Client: A tryptophan on a target loop sits in the middle of this site. The target is a Kazal-like domain-containing protein from Elapidae, with this sequence: PFLIEASCKNYIAISALWSPVCGTDEKTYSNKCFLCLRNHNRETDIKLIFEDEYCKNYPSKICTLEYRAHCGSDGKTYSNRCAFCNAYIKSGRKLRLRYFGQCVKFEDAED

The starting design is an 89-residue minibinder: SLTLKEQIAMQIYILLDEIAVAQGEEPEKSGSLKLSDEEIKEKLQELVDKINSGKASEEIKDLFKELVFMYAFYKNDPEILKILEQVPQ

In silico complex, binder last:
Amino acid sequence: PFLIEASCKNYIAISALWSPVCGTDEKTYSNKCFLCLRNHNRETDIKLIFEDEYCKNYPSKICTLEYRAHCGSDGKTYSNRCAFCNAYIKSGRKLRLRYFGQCVKFEDAED
Amino acid sequence: SLTLKEQIAMQIYILLDEIAVAQGEEPEKSGSLKLSDEEIKEKLQELVDKINSGKASEEIKDLFKELVFMYAFYKNDPEILKILEQVPQ
Repeated sequence: PFLIEASCKNYIAISALWSPVCGTDEKTYSNKCFLCLRNHNRETDIKLIFEDEYCKNYPSKICTLEYRAHCGSDGKTYSNRCAFCNAYIKSGRKLRLRYFGQCVKFEDAED
Repeated sequence: SLTLKEQIAMQIYILLDEIAVAQGEEPEKSGSLKLSDEEIKEKLQELVDKINSGKASEEIKDLFKELVFMYAFYKNDPEILKILEQVPQ
């Protein structure tokens, strides 16, 4: 009952899975399948963010005060790109960007 | 690891939190990821109401549609997709 565009067929197996990815348009997608579908439907070519490229000009001692939450793989909310990328470098490039937004905590604590 | 149903719940809480933050409101504390289907439907309706009141960005609306798809897929019930008729676009 659910249609998947043929060009995105390789992602069908993950279509029901919350496995967020961040696009180069600085938006969160629920998984790679939805990124592919939105590119197809809107005729865009949004790519996945890779932290090495995203953070290539960091660390920086001076960050803007602009708030755009980044939820890291460590469960911490970073206030903006600068804060996230500085932490990425400090982590030895192991920290991952999970999604854009505030990290949400659950009583089931599985982060 | 989380079950698919728990992943649906997680995305619901994330969206509700993002709407609250964008409106300068105190987000409700997240509860258990072990939501019943009735509780999930109640929260999906809450998201519909917030979107229709103009409280949701385009990004949040896109993620909401994806959430509805994922829940419909999880339940193998395309009637759930009718929720999307309640929101603009």

How do they fit together?

Consultant: The structures and binding outcomes here are all predictions, with no measurements behind them. That tryptophan, target W18, meets binder helix 1, which also joins the following loop in covering target F106. On binder helix 3, E59, D62 and E66 face a basic patch formed by target K27, R38, R42 and R68.

Client: Will the target be bound less tightly after the binder mutations Q7N and E66R?

Consultant: Yes, far less tightly, by prediction. Binder Q7 hydrogen-bonds to the backbone of target W18, while binder E66 bonds to target S30 and pairs with target R38. The variant has no reliable pose. Charge repulsion is plausible, but the shorter asparagine may also matter.

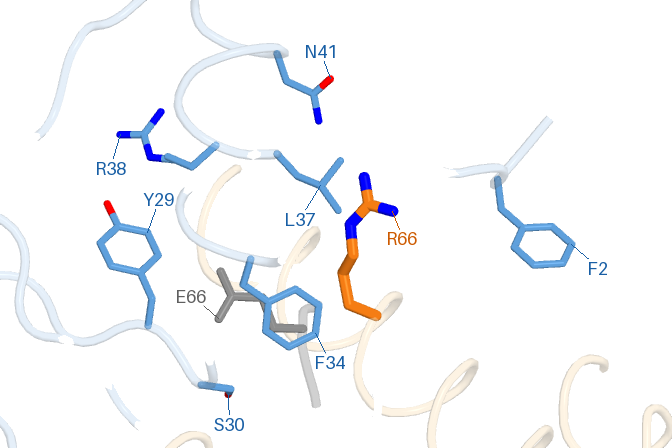
E66R near target S30, F34 and R38, with the old side chain gray, the new one orange and target residues blue. Here and below, any dashes link polar atoms that lie close in one sampled model; some don't hold up in repeat predictions, and the text doesn't count them.

Client: Verdict on L63R with F73H?

Consultant: Strongly beneficial in the predictions, so both carry forward. On helix 3, position 63 shifts from target Y29 to T28. The histidine trades phenylalanine's packing against target F2 and A16 for packing and a backbone hydrogen bond at target I14. Polar groups may suit these spots, though neither mutation is isolated.

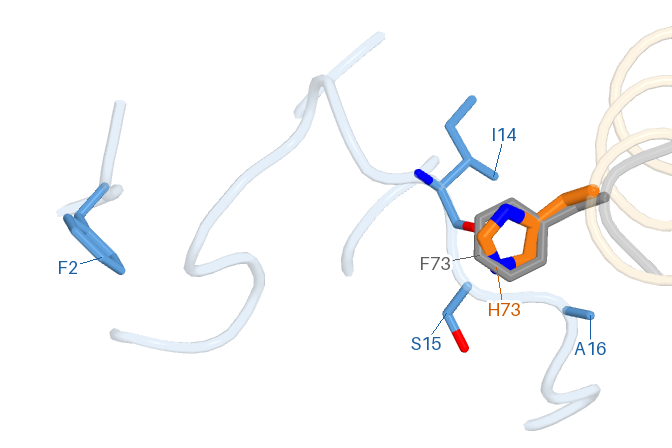
F73H beside target F2, I14 and A16.

Client: Where does Y13M with D62E stand relative to the running best?

Consultant: Far behind in predicted binding. Position 13 still touches target F106, but position 62 keeps its salt bridge only to target R42, losing the one to R38. Binder D17 and S30 also lose packing, suggesting a wider loosening.

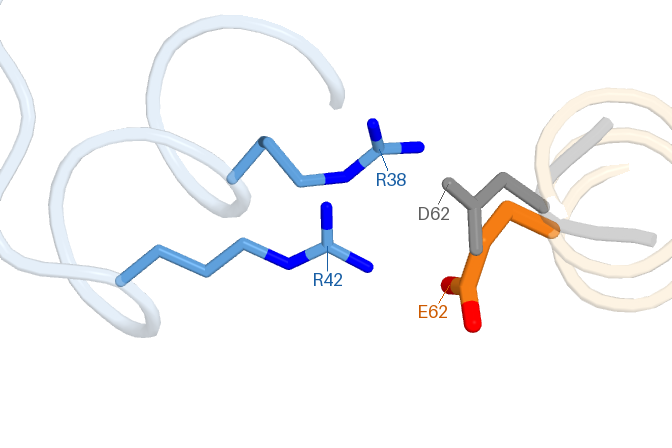
D62E beside target R38 and R42.

Client: Stronger or weaker with R63L and H73Y?

Consultant: Much weaker, as modelled. Leucine regains target Y29, while tyrosine rests against target A16 without histidine's bond to target I14. This supports keeping binder R63 and H73, without showing which matters more.

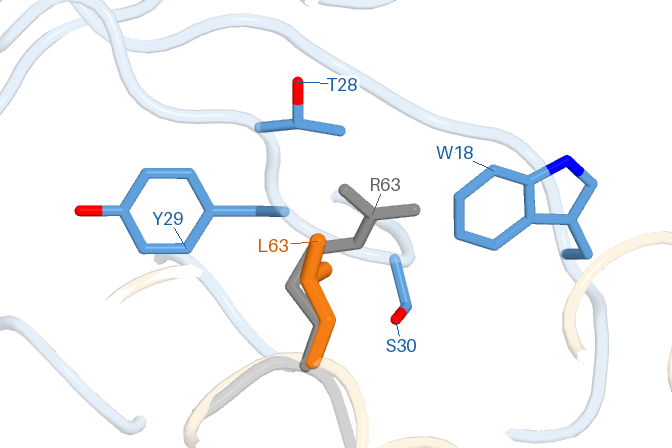
R63L near target T28 and Y29.

Client: Would K34R with E66K be a step backward?

Consultant: Yes, predicted binding worsens sharply, and no dependable complex emerges. Binder K34 only grazes target D108, so I suspect mainly the charge reversal at binder E66, facing target R38.

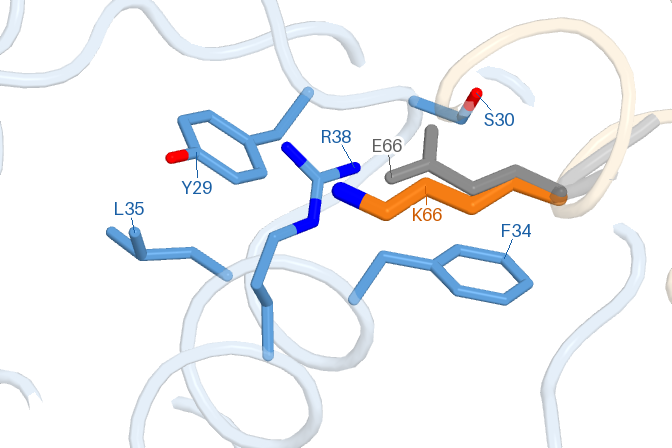
E66K, overlaid on the earlier pose, near target S30, F34 and R38.

Client: How would you categorise M10Q with G31A?

Consultant: Affinity-enhancing by prediction, and both join the running best. On helix 1, glutamine replaces methionine's packing against target W18 with a hydrogen bond and still touches target F106. In the loop, alanine keeps the backbone bond to target E107 and adds packing against target F106. Either the polar contact or the extra methyl group could be responsible.

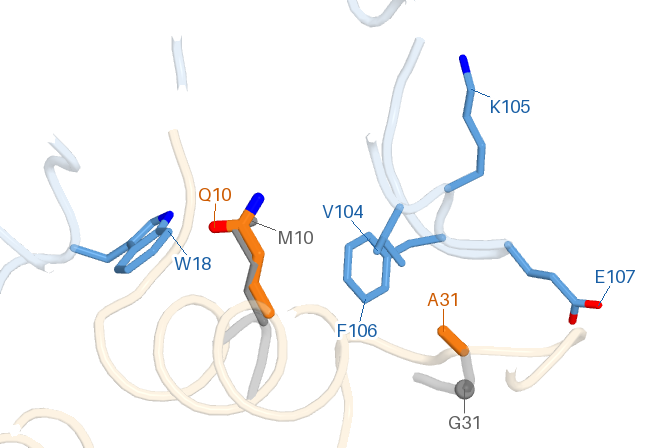
G31A and M10Q with target W18, F106 and E107.

Client: Will binding be less tight after Q11E and V21E?

Consultant: Yes, it is expected to be far less tight. Yet both helix 1 glutamates gain hydrogen bonds, position 11 to target W18 and position 21 to target Y67 and Q102. Binder Q10 loses its bond to target W18, and removing water from the new charges may cost more than their bonds repay.

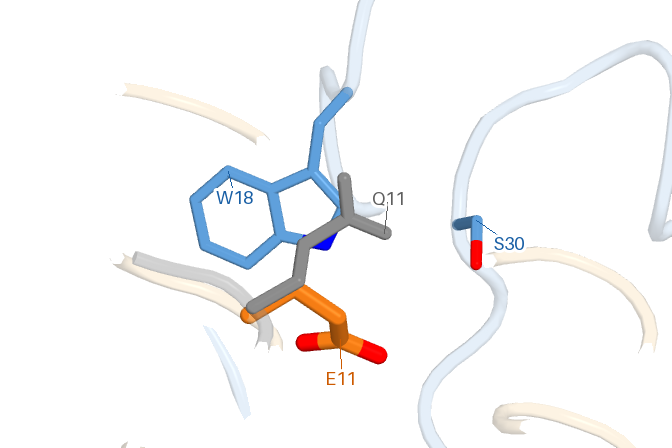
Q11E beside target W18 and S30.

Client: Verdict on L33M with E59R?

Consultant: Strongly detrimental, as computed. Binder L33 lies against target F106 and A109, and binder E59 contacts target K27, T28 and R68. The variant cannot be placed with confidence. Arginine probably suits that basic patch poorly, though the loop mutation may contribute.

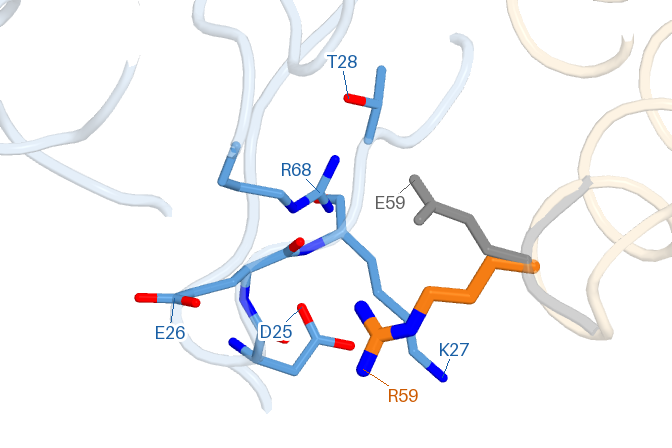
E59R, overlaid on the earlier pose, near target K27, T28 and R68.

Client: Where does D17G with D62E stand?

Consultant: Far behind the running best in the predictions. Here binder E62 keeps both salt bridges, while glycine gives up a hydrogen bond to target Q102 and packing against target V104. Those losses, or glycine's tendency to destabilise a helix, could explain it.

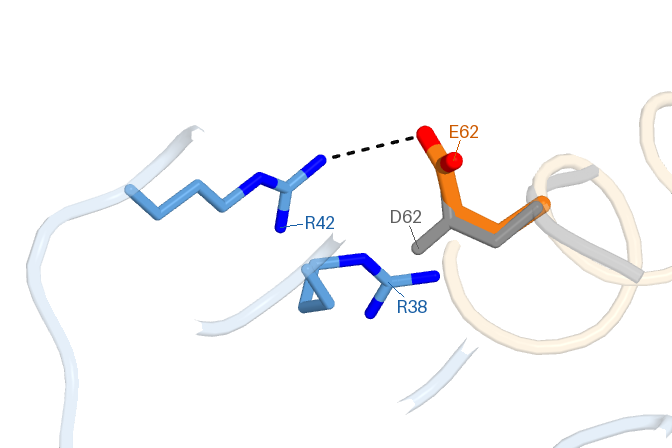
D62E with target R38 and R42.

Client: Stronger or weaker with K29L and D62F?

Consultant: Much weaker by prediction, with no trustworthy pose. Binder K29 only brushes target E107. The likelier cause is position 62, where phenylalanine cannot replace the salt bridges to target R38 and R42.

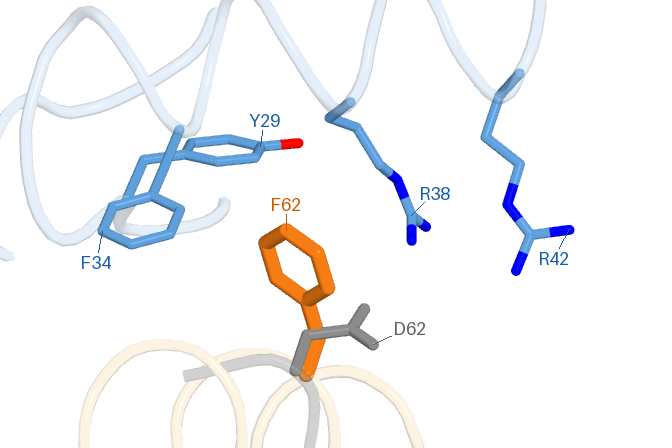
D62F near target F34, R38 and R42.

Client: Would Y13F with E18Y be a step backward?

Consultant: No, a predicted step forward, and both are kept. Binder F13 still meets target F106, so the hydroxyl seems dispensable. Further along helix 1, tyrosine lies against target G101, which the glutamate hardly reaches. Better packing may explain the gain, but the credit cannot be divided.

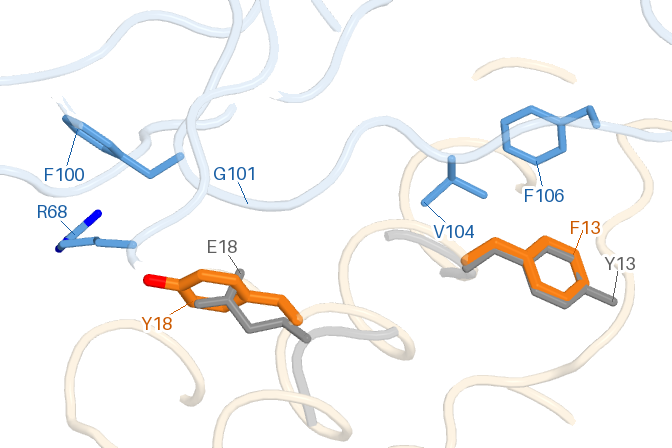
E18Y and Y13F with target F100, G101 and F106.

Client: Which category fits I14D with D62E?

Consultant: Strongly affinity-reducing, as modelled, and the pose becomes uncertain. Binder I14 nestles among target W18, Y99 and V104, a hydrophobic setting that probably penalises aspartate. D62E may add to the damage.

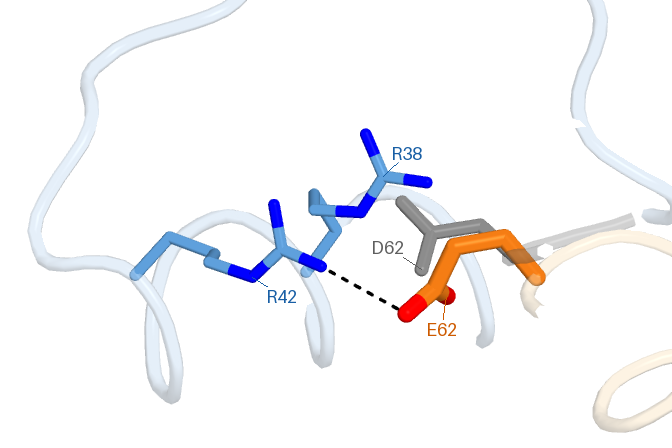
D62E next to target R38 and R42.

Client: Will the target be held less tightly after F13I and I14L?

Consultant: Yes, far less tightly in the model. Position 13 keeps touching target F106 but loses its ring. Leucine retains target Y99 and V104 while exchanging target W18 for F106. Both replacements are hydrophobic, so shape appears to matter too.

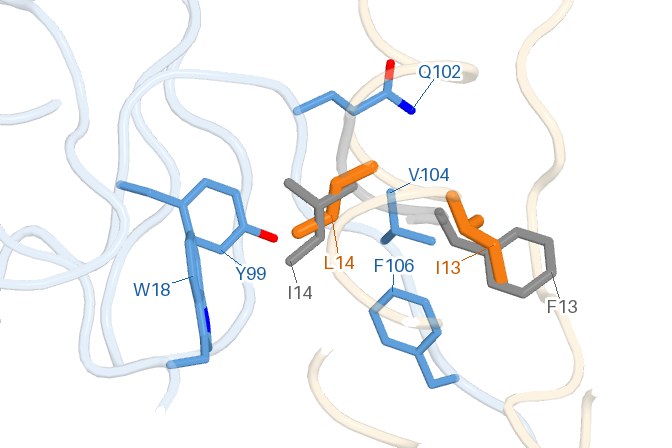
I14L and F13I among target W18, Y99, V104 and F106.

Client: Verdict on Q11A with R63K?

Consultant: Roughly neutral by prediction, so neither is adopted. Alanine still touches target W18. Lysine replaces arginine's packing at target T28 with a bond to its backbone, while binder E59 loses its own bond there. The two positions may be tolerant, or the effects may cancel.

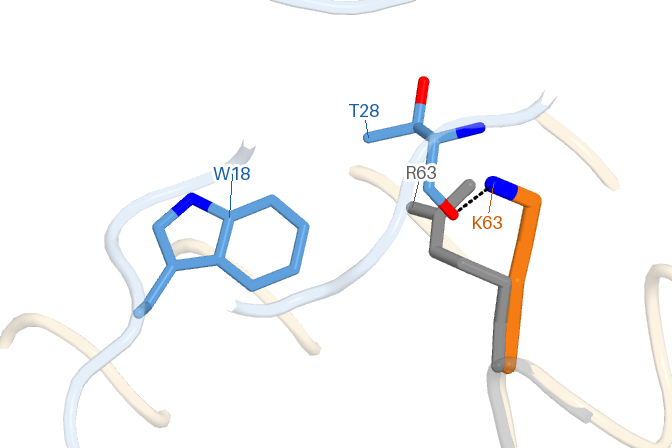
R63K near target W18 and T28.

Client: Where does S32G with D62S stand?

Consultant: Far behind in computed binding, without a convincing pose. Glycine removes the hydroxyl at a position that hydrogen-bonds to target D108, and serine removes the charge facing target R38 and R42. Either loss could matter.

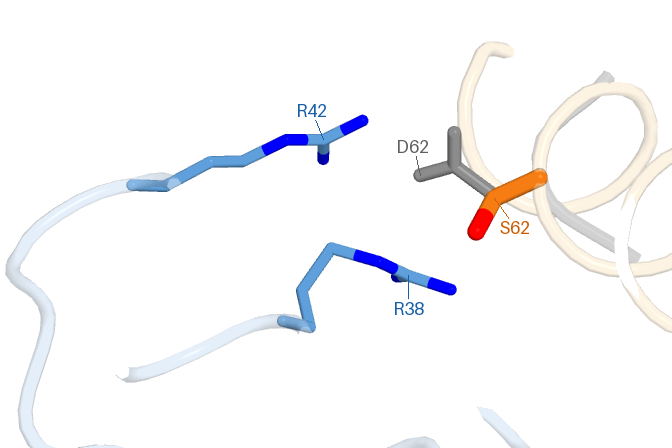
D62S, overlaid on the earlier pose, beside target R38 and R42.

Client: Stronger or weaker with Q7R and E58Y?

Consultant: Predicted to be much weaker, with no settled placement. Binder E58 scarcely reaches target K27, whereas binder Q7 bonds to the backbone of target W18. Arginine may be too long to preserve that arrangement.

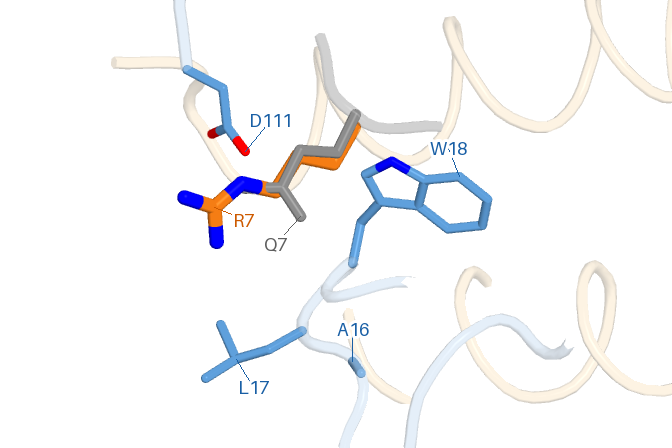
Q7R near target A16, L17 and W18.

Client: Would Q7N with A31R be a step backward?

Consultant: Yes, modelled binding worsens. Asparagine still touches target W18 but loses the backbone bond, probably for lack of reach. Arginine adds contact with target V104 and a bond to the backbone of target K105, yet the pair still falls behind.

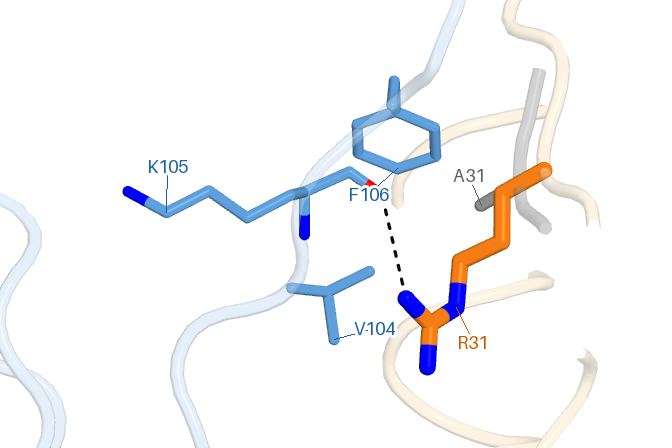
A31R beside target V104, K105 and F106.

Client: How would you categorise L4E with Q10Y?

Consultant: Strongly affinity-reducing in the predictions. Glutamate largely surrenders leucine's contact with target A16. Tyrosine keeps touching target W18 and F106, but binder L33 and K34 lose their backbone bonds to target D108, perhaps because the larger ring disturbs the loop's fit.

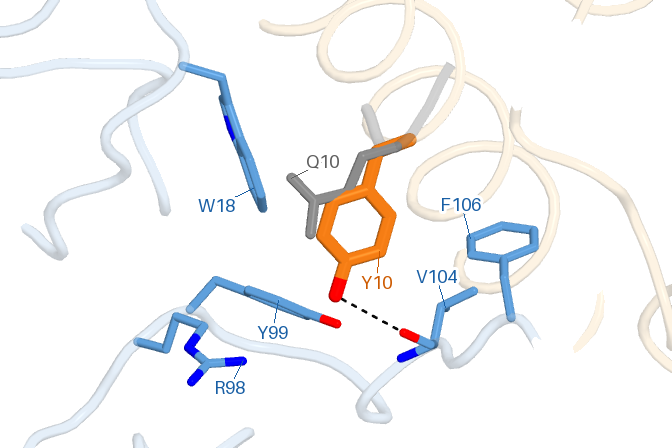
Q10Y among target W18, V104 and F106.

Client: Will binding be less tight after K34Q and E59I?

Consultant: Yes, far less tight by prediction, and no reliable pose remains. Binder K34 contacts acidic target D108, while binder E59 lies against target K27 and bonds to the backbone of target T28. Both mutations remove a complementary charge, which may explain the decline.

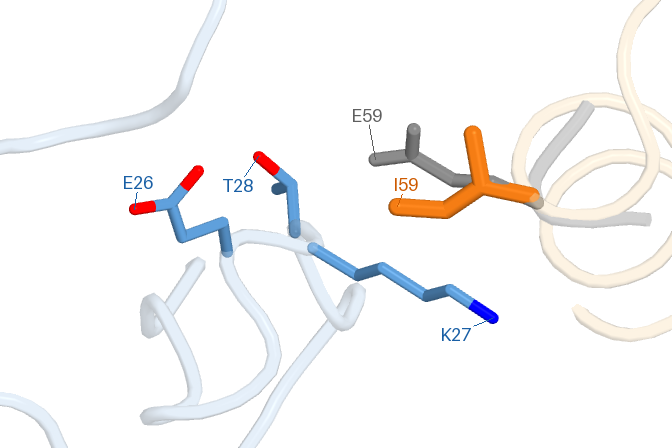
E59I, overlaid on the earlier pose, near target K27 and T28.

Client: Which design is best overall?

Consultant: The one carrying M10Q, Y13F, E18Y, G31A, L63R and F73H. It has a confidently modelled interface and is predicted to bind far better than the start: SLTLKEQIAQQIFILLDYIAVAQGEEPEKSASLKLSDEEIKEKLQELVDKINSGKASEEIKDRFKELVFMYAHYKNDPEILKILEQVPQ

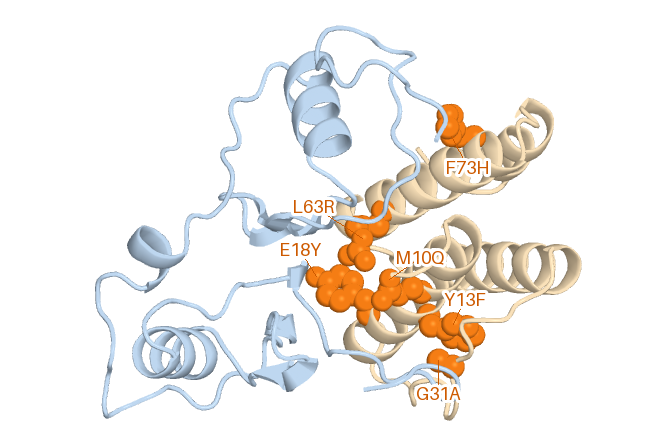
The final complex, with the target pale blue, the binder pale orange and side chains that differ from the start as orange spheres.

Client: What does this target want from a binder?

Consultant: Around target W18 and F106, the predictions favor closely fitted side chains on binder helix 1: Q7 to reach the target backbone, Q10, an aromatic F13 and a branched I14. Binder D17 and Y18 extend that face to target Q102 and G101. In the binder loop, small A31 and hydrophobic L33 cover target F106, while positions 31 to 34 hydrogen-bond to target E107 and D108.

On binder helix 3, they favor acidic E59, D62 and E66 against the basic patch, F69 and M70 against target F34, and polar R63 and H73 together. In the final model, that histidine rests against target A16 without its earlier hydrogen bond.

They disfavor reversing or removing those acidic charges, adding acids near target W18, and changing the length of binder Q7. Every variant with D62E also fares poorly. Because the mutations come in pairs, each single-position preference remains an inference.